Scientist: The target is a leucine rich repeat variant from Microlunatus, possibly just one domain of it, and the design is an 82-residue minibinder.

Target: MPYFLGVCGGYDAAGPARLRKVGGVSCISFLSPEQRATLGQVTCELSPEEVRAAHPMPPVTDGTLARIRLLARNPDPLIRAAAASKRQAPAETLDALSRDADLTVRSSVARNESASAEVLRRLAGDPSAQVRGWVAANRACPRELLEKLAGDPDETVRKVVDWAFAWA

Starting binder: SSIFEGFSKKDQVDLLYRMLENGVDVDKLIKEENKEDLKNLLEKLKAYLKRELDYVDDDEYKEYFREKISEVERILKKLDEQ

Folding the sequences together gives this model.
């Protein structure tokens, strides 16, 4: 069953219209860590039923974390990128995947709003403008890092920053 | 000058969705982006949201997706009135 995330919680989704829901693997980036904390949000790794029951969010089990860690070590970069997209991905897993050789994996970490400021800082120096652009588009991106990216050599990154200043 | 042109087609839709979730200035977006390109992205986003609405069972999640679809439809209407 495809995993559905996004409330933003049914509650956050049931609250103000601005609240967001993340569905499927690719949607984990729609919820910021702060939004989840404020609204008791669920993660995108839960079944629809678990998501409904998770206002407040259900506890993460050792089995869930172990599965994500296994996915993160898979030889196929698409599988590792799926691990990088998991809201429940352990901090050490996202840290390791931020150094992945594969661009798609690093982009998935840059899009993950559960990524730490330290990881985002590393990815802000990534050789790929696509990765740096996603760092600037990430709501978890610290303001000072966004300001640094305003001077990025890549025009697309600078354009994302210009819009992101208005988002906050 | 398009914010989307530096991203893959798949990522352009995801970026648009994130911009809407972050409270983007819609009037500025309509003014600065190519009308047909933005319309295409909004239509793709609407299709994605409708699939998510059909998939979820939770009433709160259904309401969230309905509200988001309505938001996209309002922007499409504004775009046509430009």
């Amino acid at each position: 069953m495809p995993y559905f995330l996004g409330v933003c919680g049914g509650y956050d989704a049931a609250g103000p219209a601005r609240l967001r829901k993340v569905g499927g693997v690719s949607c984990i980036s729609f919820l910021s860590p702060e939004q989840r904390a404020t609204l008791g949000q669920v993660t995108c790794e839960l079944s629809p039923e678990e998501v409904r029951a998770a206002h407040p969010m259900p506890p993460v089990t050792d089995g869930t974390l172990a599965r994500i860690r296994l996915l993160a070590r898979n030889p196929d970069p698409l599988i590792r990128a799926a691990a990088a997209s998991k809201r429940q991905a352990p901090a050490e897993t996202l840290d390791a995947l931020s150094r992945d050789a594969d661009l798609t994996v690093r982009s998935s970490v840059a899009r993950n709003e559960s990524a730490s400021a330290e990881v985002l800082r590393r990815l802000a120096g990534d050789p790929s403008a696509q990765v740096r652009g996603w760092v600037a588009a990430n709501r978890a991106c610290p303001r000072e890092l966004l300001e640094k990216l305003a001077g990025d050599p890549d025009e697309t990154v600078r354009k994302v920053v210009d819009w992101a200043f208005a988002w906050a | 000058s398009s914010i989307f042109e530096g991203f893959s087609k798949k990522d352009q839709v995801d970026l648009l969705y994130r911009m809407l979730e972050n409270g983007v200035d819609v009037d500025k977006l309509i003014k600065e982006e190519n009308k047909e390109d933005l319309k295409n992205l909004l239509e793709k986003l609407k299709a994605y949201l409708k699939r998510e609405l059909d998939y979820v069972d939770d009433d709160e999640y259904k309401e969230y997706f309905r509200e988001k679809i309505s938001e996209v439809e309002r922007i499409l209407k504004k775009l046509d009135e430009q």

What is the site like?

Colleague: It is largely helical, with W134, V160, W163 and W167 offering nonpolar surface among polar residues such as R111, E113, Q130 and R139. Nothing here is assayed: all structures and effects on binding are model predictions. Each variant is compared with the baseline, the best design so far.

Scientist: In the binder's first helix, D11 and D14 form salt bridges with target R111 and lie against W134, and D11 hydrogen-bonds to Q130 and W134. Do D11→A and D14→Y together loosen the hold?

Colleague: Yes, the predicted hold is reduced. Y14 rests on R111 and W134, while A11 only grazes the target. Losing the charge pairing and hydrogen bonds probably costs binding, though neither substitution can be blamed individually.

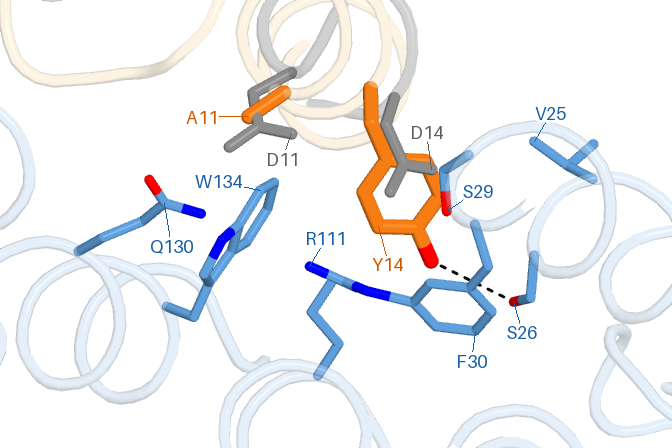
Binder D11→A and D14→Y near target R111, Q130 and W134, with old side chains gray, new ones orange and target residues blue. The close-ups each come from a single predicted structure, whose polar contacts are dashed; the text follows the consensus of the predictions, so the two can differ.

Scientist: Binder G6, in the opening loop, brushes target T156. Does G6→P give better predicted affinity than the baseline?

Colleague: No, poorer predicted affinity. Proline meets target A129 and T156, but neighboring binder F7 loses T156. Its rigid ring may deny the loop a shape that glycine allows.

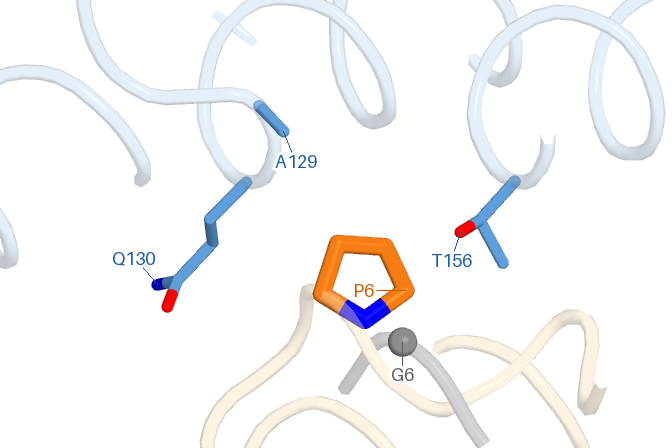
Binder G6→P beside target A129, Q130 and T156.

Scientist: Binder E60, in the fourth helix, just reaches target A14. Which direction does binding move with E60→D?

Colleague: Nowhere; the prediction stays flat and the baseline stands. The shorter acid skims target S29, so one marginal contact apparently replaces another.

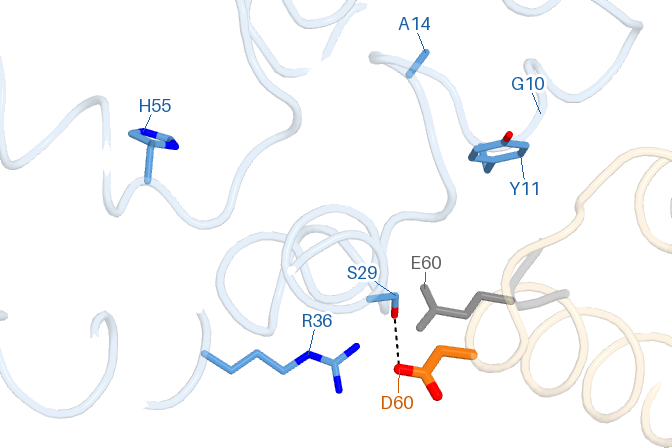
Binder E60→D with target A14, S29 and R36.

Scientist: In the same helix, binder Y64 leans on target L19. Is the Y64→E variant predicted to bind less well than the baseline?

Colleague: No, comparable binding is predicted. Glutamate finds no lasting partner, suggesting the ring's contact contributes little. Y64 stays.

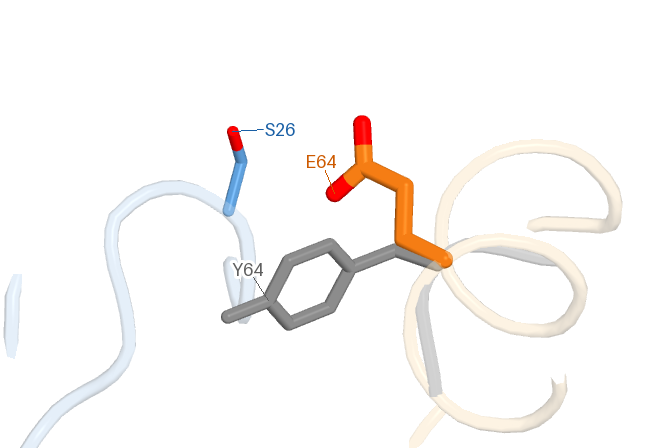
Binder Y64→E near target S26, with the old binder overlaid on the new pose.

Scientist: In the first helix, binder R18 lies on target W134 and A137 and hydrogen-bonds to the R111 and A137 backbone, close to R111's positive charge. Binder E21 grazes target L19, R20 and R139. Are R18→Y and E21→K together likely to be harmful?

Colleague: No, they are predicted to be beneficial, and both enter the baseline. Y18 hydrogen-bonds to target E113 and the R139 backbone and sits against W134, N138 and W167. K21 has no stable contact, and binder S8's backbone gains a hydrogen bond to Q130. Relieving repulsion from R111 may help, but the credit belongs to the pair.

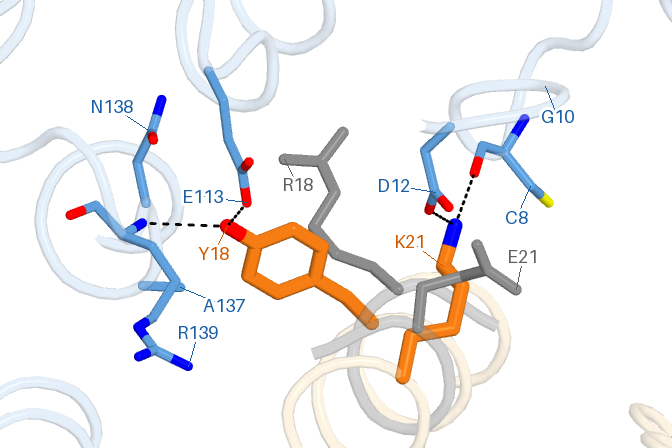
Binder R18→Y and E21→K with target E113, A137, N138 and R139.

Scientist: Binder D59, in the fourth helix, has no regular target partner. Weaker or stronger with D59→E?

Colleague: Neither, by prediction. Glutamate keeps the charge and also finds no partner, so there is little reason for a change. D59 stays.

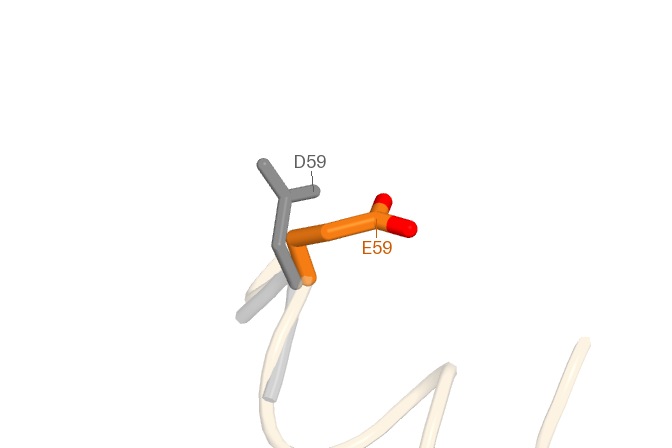
Binder D59→E, with the old binder overlaid on the new pose and no target residue close enough to show.

Scientist: Binder I3, in the opening loop, nestles against target V160 and W163. Does I3→V reduce the hold?

Colleague: No, the modelled hold is about the same. Valine reaches both, plus K159, so a smaller branched hydrophobe seems sufficient. The baseline keeps I3.

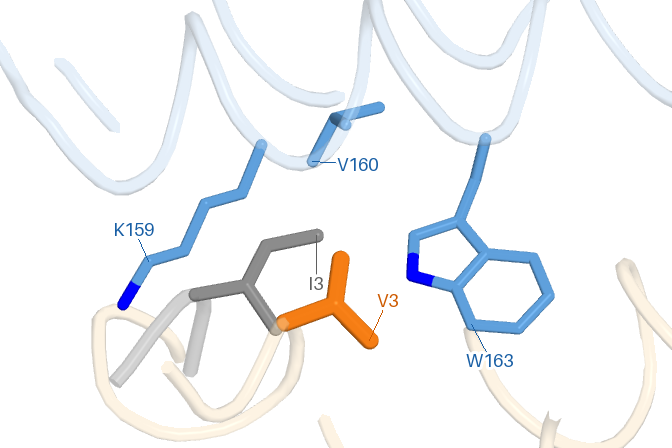
Binder I3→V against target K159, V160 and W163.

Scientist: Binder V24, in the loop after the first helix, rests on target W163. Does V24→R improve the computed affinity?

Colleague: No, computed affinity is poorer. Arginine makes no lasting contact, and although binder K28 gains a salt bridge to target D162, binder E52 and Y55 lose target R36. A long, charged side chain probably fits badly beside W163.

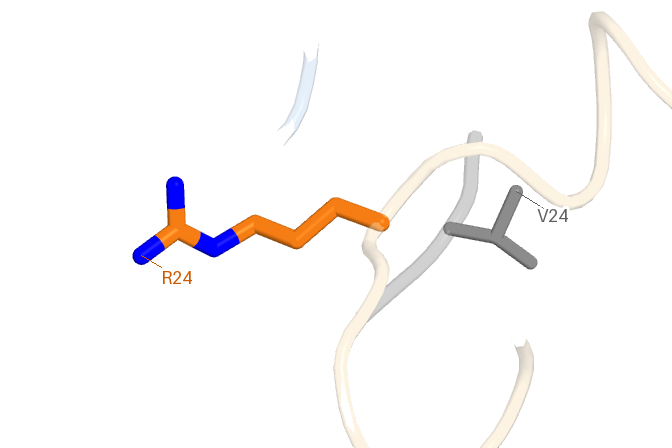
Binder V24→R, with the old binder overlaid on the new pose and no target residue close enough to show.

Scientist: Binder F7, in the opening loop, sits among target Q130, G133, W134, T156 and V160. Which way does binding move with F7→M?

Colleague: Sharply downward, in the prediction. Methionine only brushes T156, and binder S8 and D11 lose their hydrogen bonds to Q130 and W134, respectively. The flat ring likely fills this spot and steadies its neighbors in a way a flexible chain cannot.

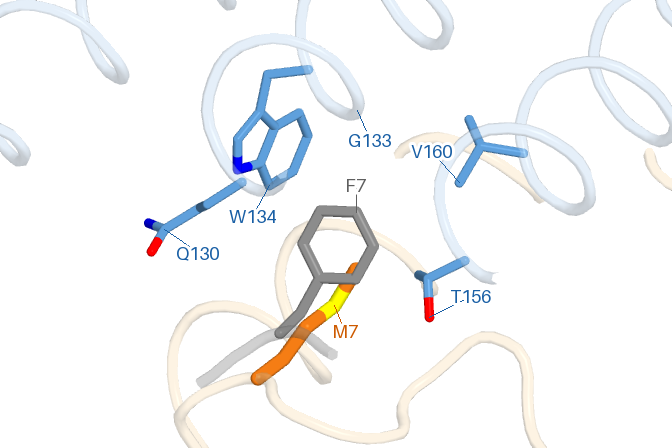
Binder F7→M among target Q130, G133, W134, T156 and V160.

Scientist: Binder Y18 hydrogen-bonds to target E113 and the R139 backbone, while binder E60 now has no steady partner. Is the variant with Y18→F and E60→G expected to bind less well?

Colleague: Yes, it is predicted to bind more weakly. F18 retains only W134, and G60 makes no regular contact. The missing hydroxyl could matter, as could glycine destabilizing the fourth helix; this variant cannot separate them.

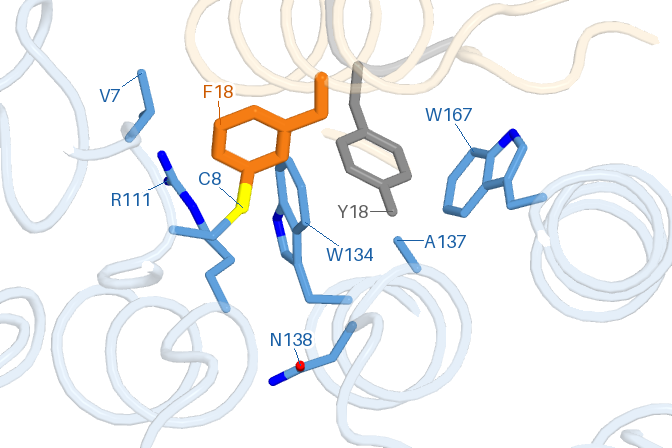
Binder Y18→F with target W134, A137, N138 and W167.

Scientist: Binder Y61, in the fourth helix, lies on target Y11. Is Y61→W likely to be harmful?

Colleague: No, it is predicted to be neutral. The larger ring settles on target K21 instead, perhaps an even trade. Y61 remains.

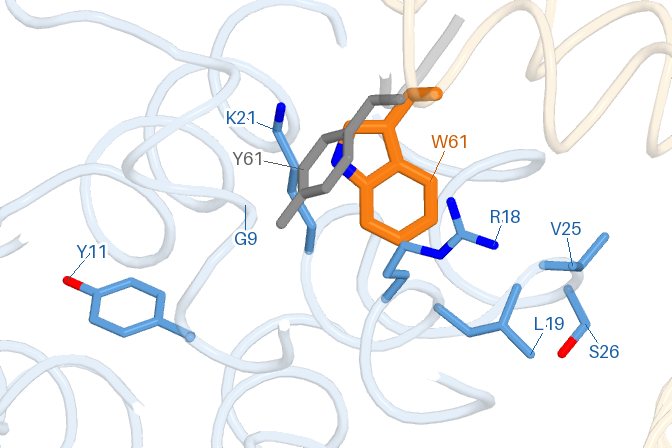
Binder Y61→W near target Y11 and K21.

Scientist: Binder S1 hydrogen-bonds to target E155 and K159, and binder D11 to Q130 and W134. Weaker or stronger with S1→T and D11→Y?

Colleague: Weaker, the model predicts. T1 barely reaches its partners, and the new tyrosine lies against target S107, Q130 and W134 without hydrogen-bonding. Lost polar contacts at either position could be responsible.

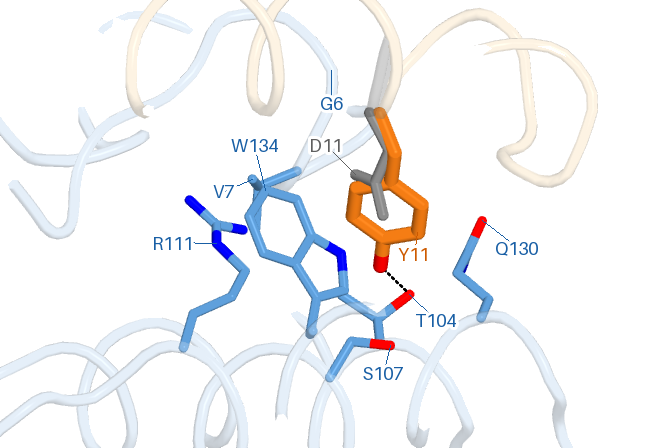
Binder D11→Y near target S107, R111, Q130 and W134, with the old binder overlaid on the new pose.

Scientist: Back to binder V24, against target W163. Does V24→A loosen the hold?

Colleague: No, the predicted hold becomes firmer, and A24 joins the baseline. Alanine still touches W163. As the pose shifts, binder Y17 meets target V7, binder Y48 meets target S26, and binder D58 forms a salt bridge with target R18. Given the arginine result, a small side chain here may let the binder settle better.

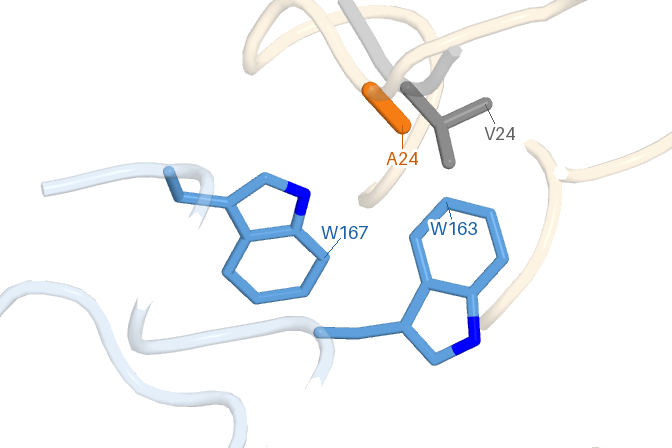
Binder V24→A beside target W163 and W167.

Scientist: Binder E60 now skims target P16. Does E60→R give better modelled affinity?

Colleague: No, about equal predicted affinity, so E60 stays. Arginine has no consistent partner. With either charge tolerated, this position looks peripheral.

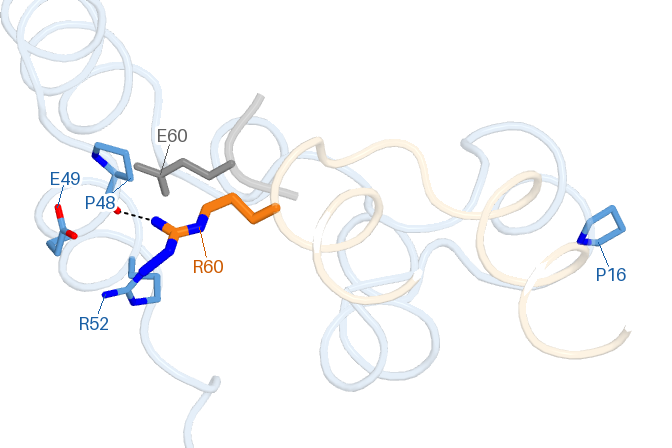
Binder E60→R with target P16, E49 and R52.

Scientist: Binder D11 still hydrogen-bonds to target Q130 and W134. Where does binding go with D11→E?

Colleague: It is predicted to stay level. Glutamate keeps those bonds and adds one to target S107, while binder F7 loses Q130 and Y18 loses W134. Either acid seems to serve, and D11 is retained.

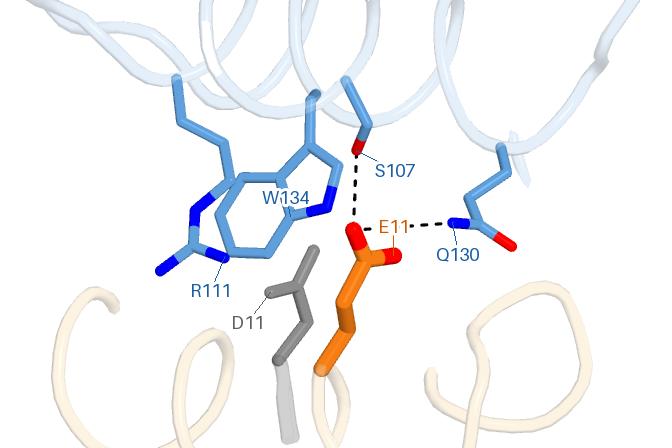
Binder D11→E with target S107, R111, Q130 and W134.

Scientist: Besides its hydrogen bonds, binder Y18 now covers target W134, A137 and W167. Is the Y18→V variant predicted to bind less well than the baseline?

Colleague: No, comparable binding is predicted, though Y18 stays. Valine hardly reaches those residues and makes no hydrogen bonds, so the contacts leave this unexplained. Tyrosine's interactions appear dispensable, and the earlier gain may owe more to removing arginine, or to K21.

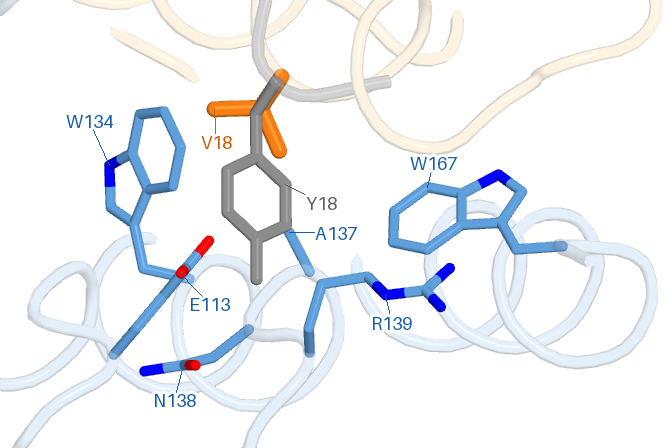
Binder Y18→V with target E113, W134, A137, R139 and W167.

Scientist: Binder L45, in the third helix, makes no sustained target contact. Is L45→I likely to do harm?

Colleague: No, it is likely neutral for predicted binding, and L45 remains. Isoleucine is similarly hydrophobic and also stays off the interface.

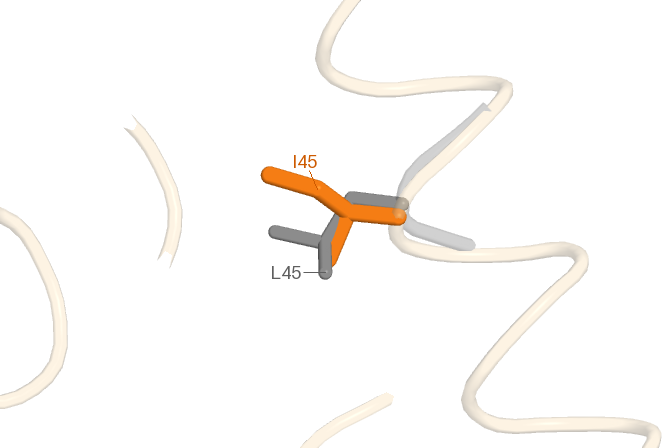
Binder L45→I, with the old binder overlaid on the new pose and no target residue close enough to show.

Scientist: Take binder Y18 again, bonded to target E113 and the R139 backbone. Weaker or stronger with Y18→F alone?

Colleague: Weaker, by prediction. Phenylalanine touches A137 and W167 but loses the hydrogen bonds and W134. Since valine is tolerated, the missing bonds cannot be the whole reason. Perhaps a bulky ring suits this partly polar spot only when it carries a hydroxyl.

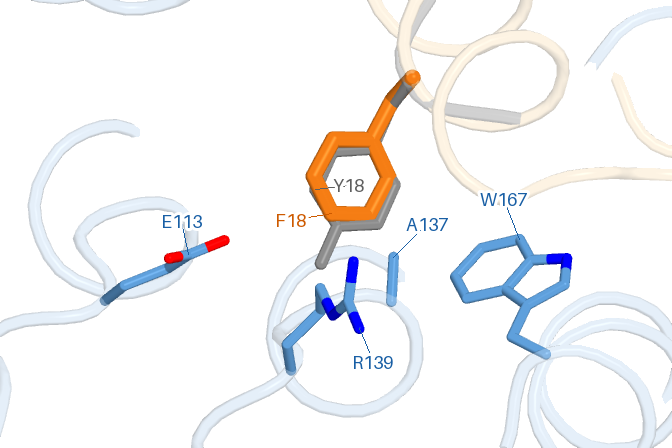
Binder Y18→F with target E113, A137, R139 and W167, the old binder overlaid on the new pose.

Scientist: Which design is best overall?

Colleague: The one carrying R18→Y, E21→K and V24→A. It is predicted to bind better than the start, with a confidently modelled interface.

Final binder: SSIFEGFSKKDQVDLLYYMLKNGADVDKLIKEENKEDLKNLLEKLKAYLKRELDYVDDDEYKEYFREKISEVERILKKLDEQ

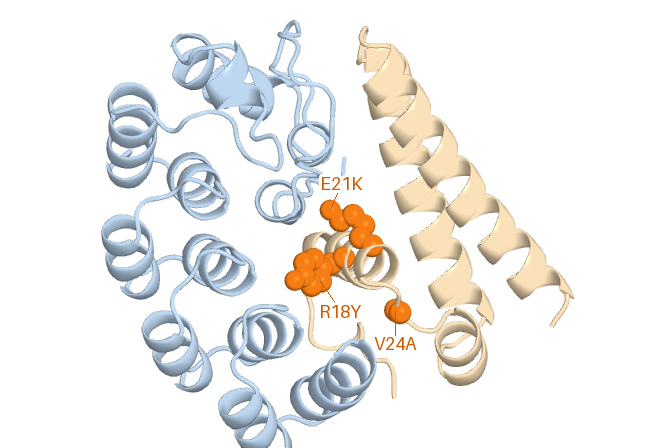
The final complex, with the target pale blue, the binder pale orange and side chains that differ from the start as orange spheres.

Scientist: What does this target want from a binder?

Colleague: The predictions favor an interface built on the binder's opening loop and first helix. Above all, they favor phenylalanine at 7 against target W134 and V160, with glycine at 6 and a branched hydrophobe at 3. They favor an acid at 11 for target Q130 and W134, aspartate at 14 for R111, and serine at 1 for E155 and K159, though the losses there all come from paired substitutions. Position 18 takes tyrosine or valine, and 24 does best with alanine beside target W163. Binder positions 45, 59, 60, 61 and 64 tolerate their single substitutions without gain. The predictions disfavor proline at 6, phenylalanine at 18, arginine at 24 and especially methionine at 7.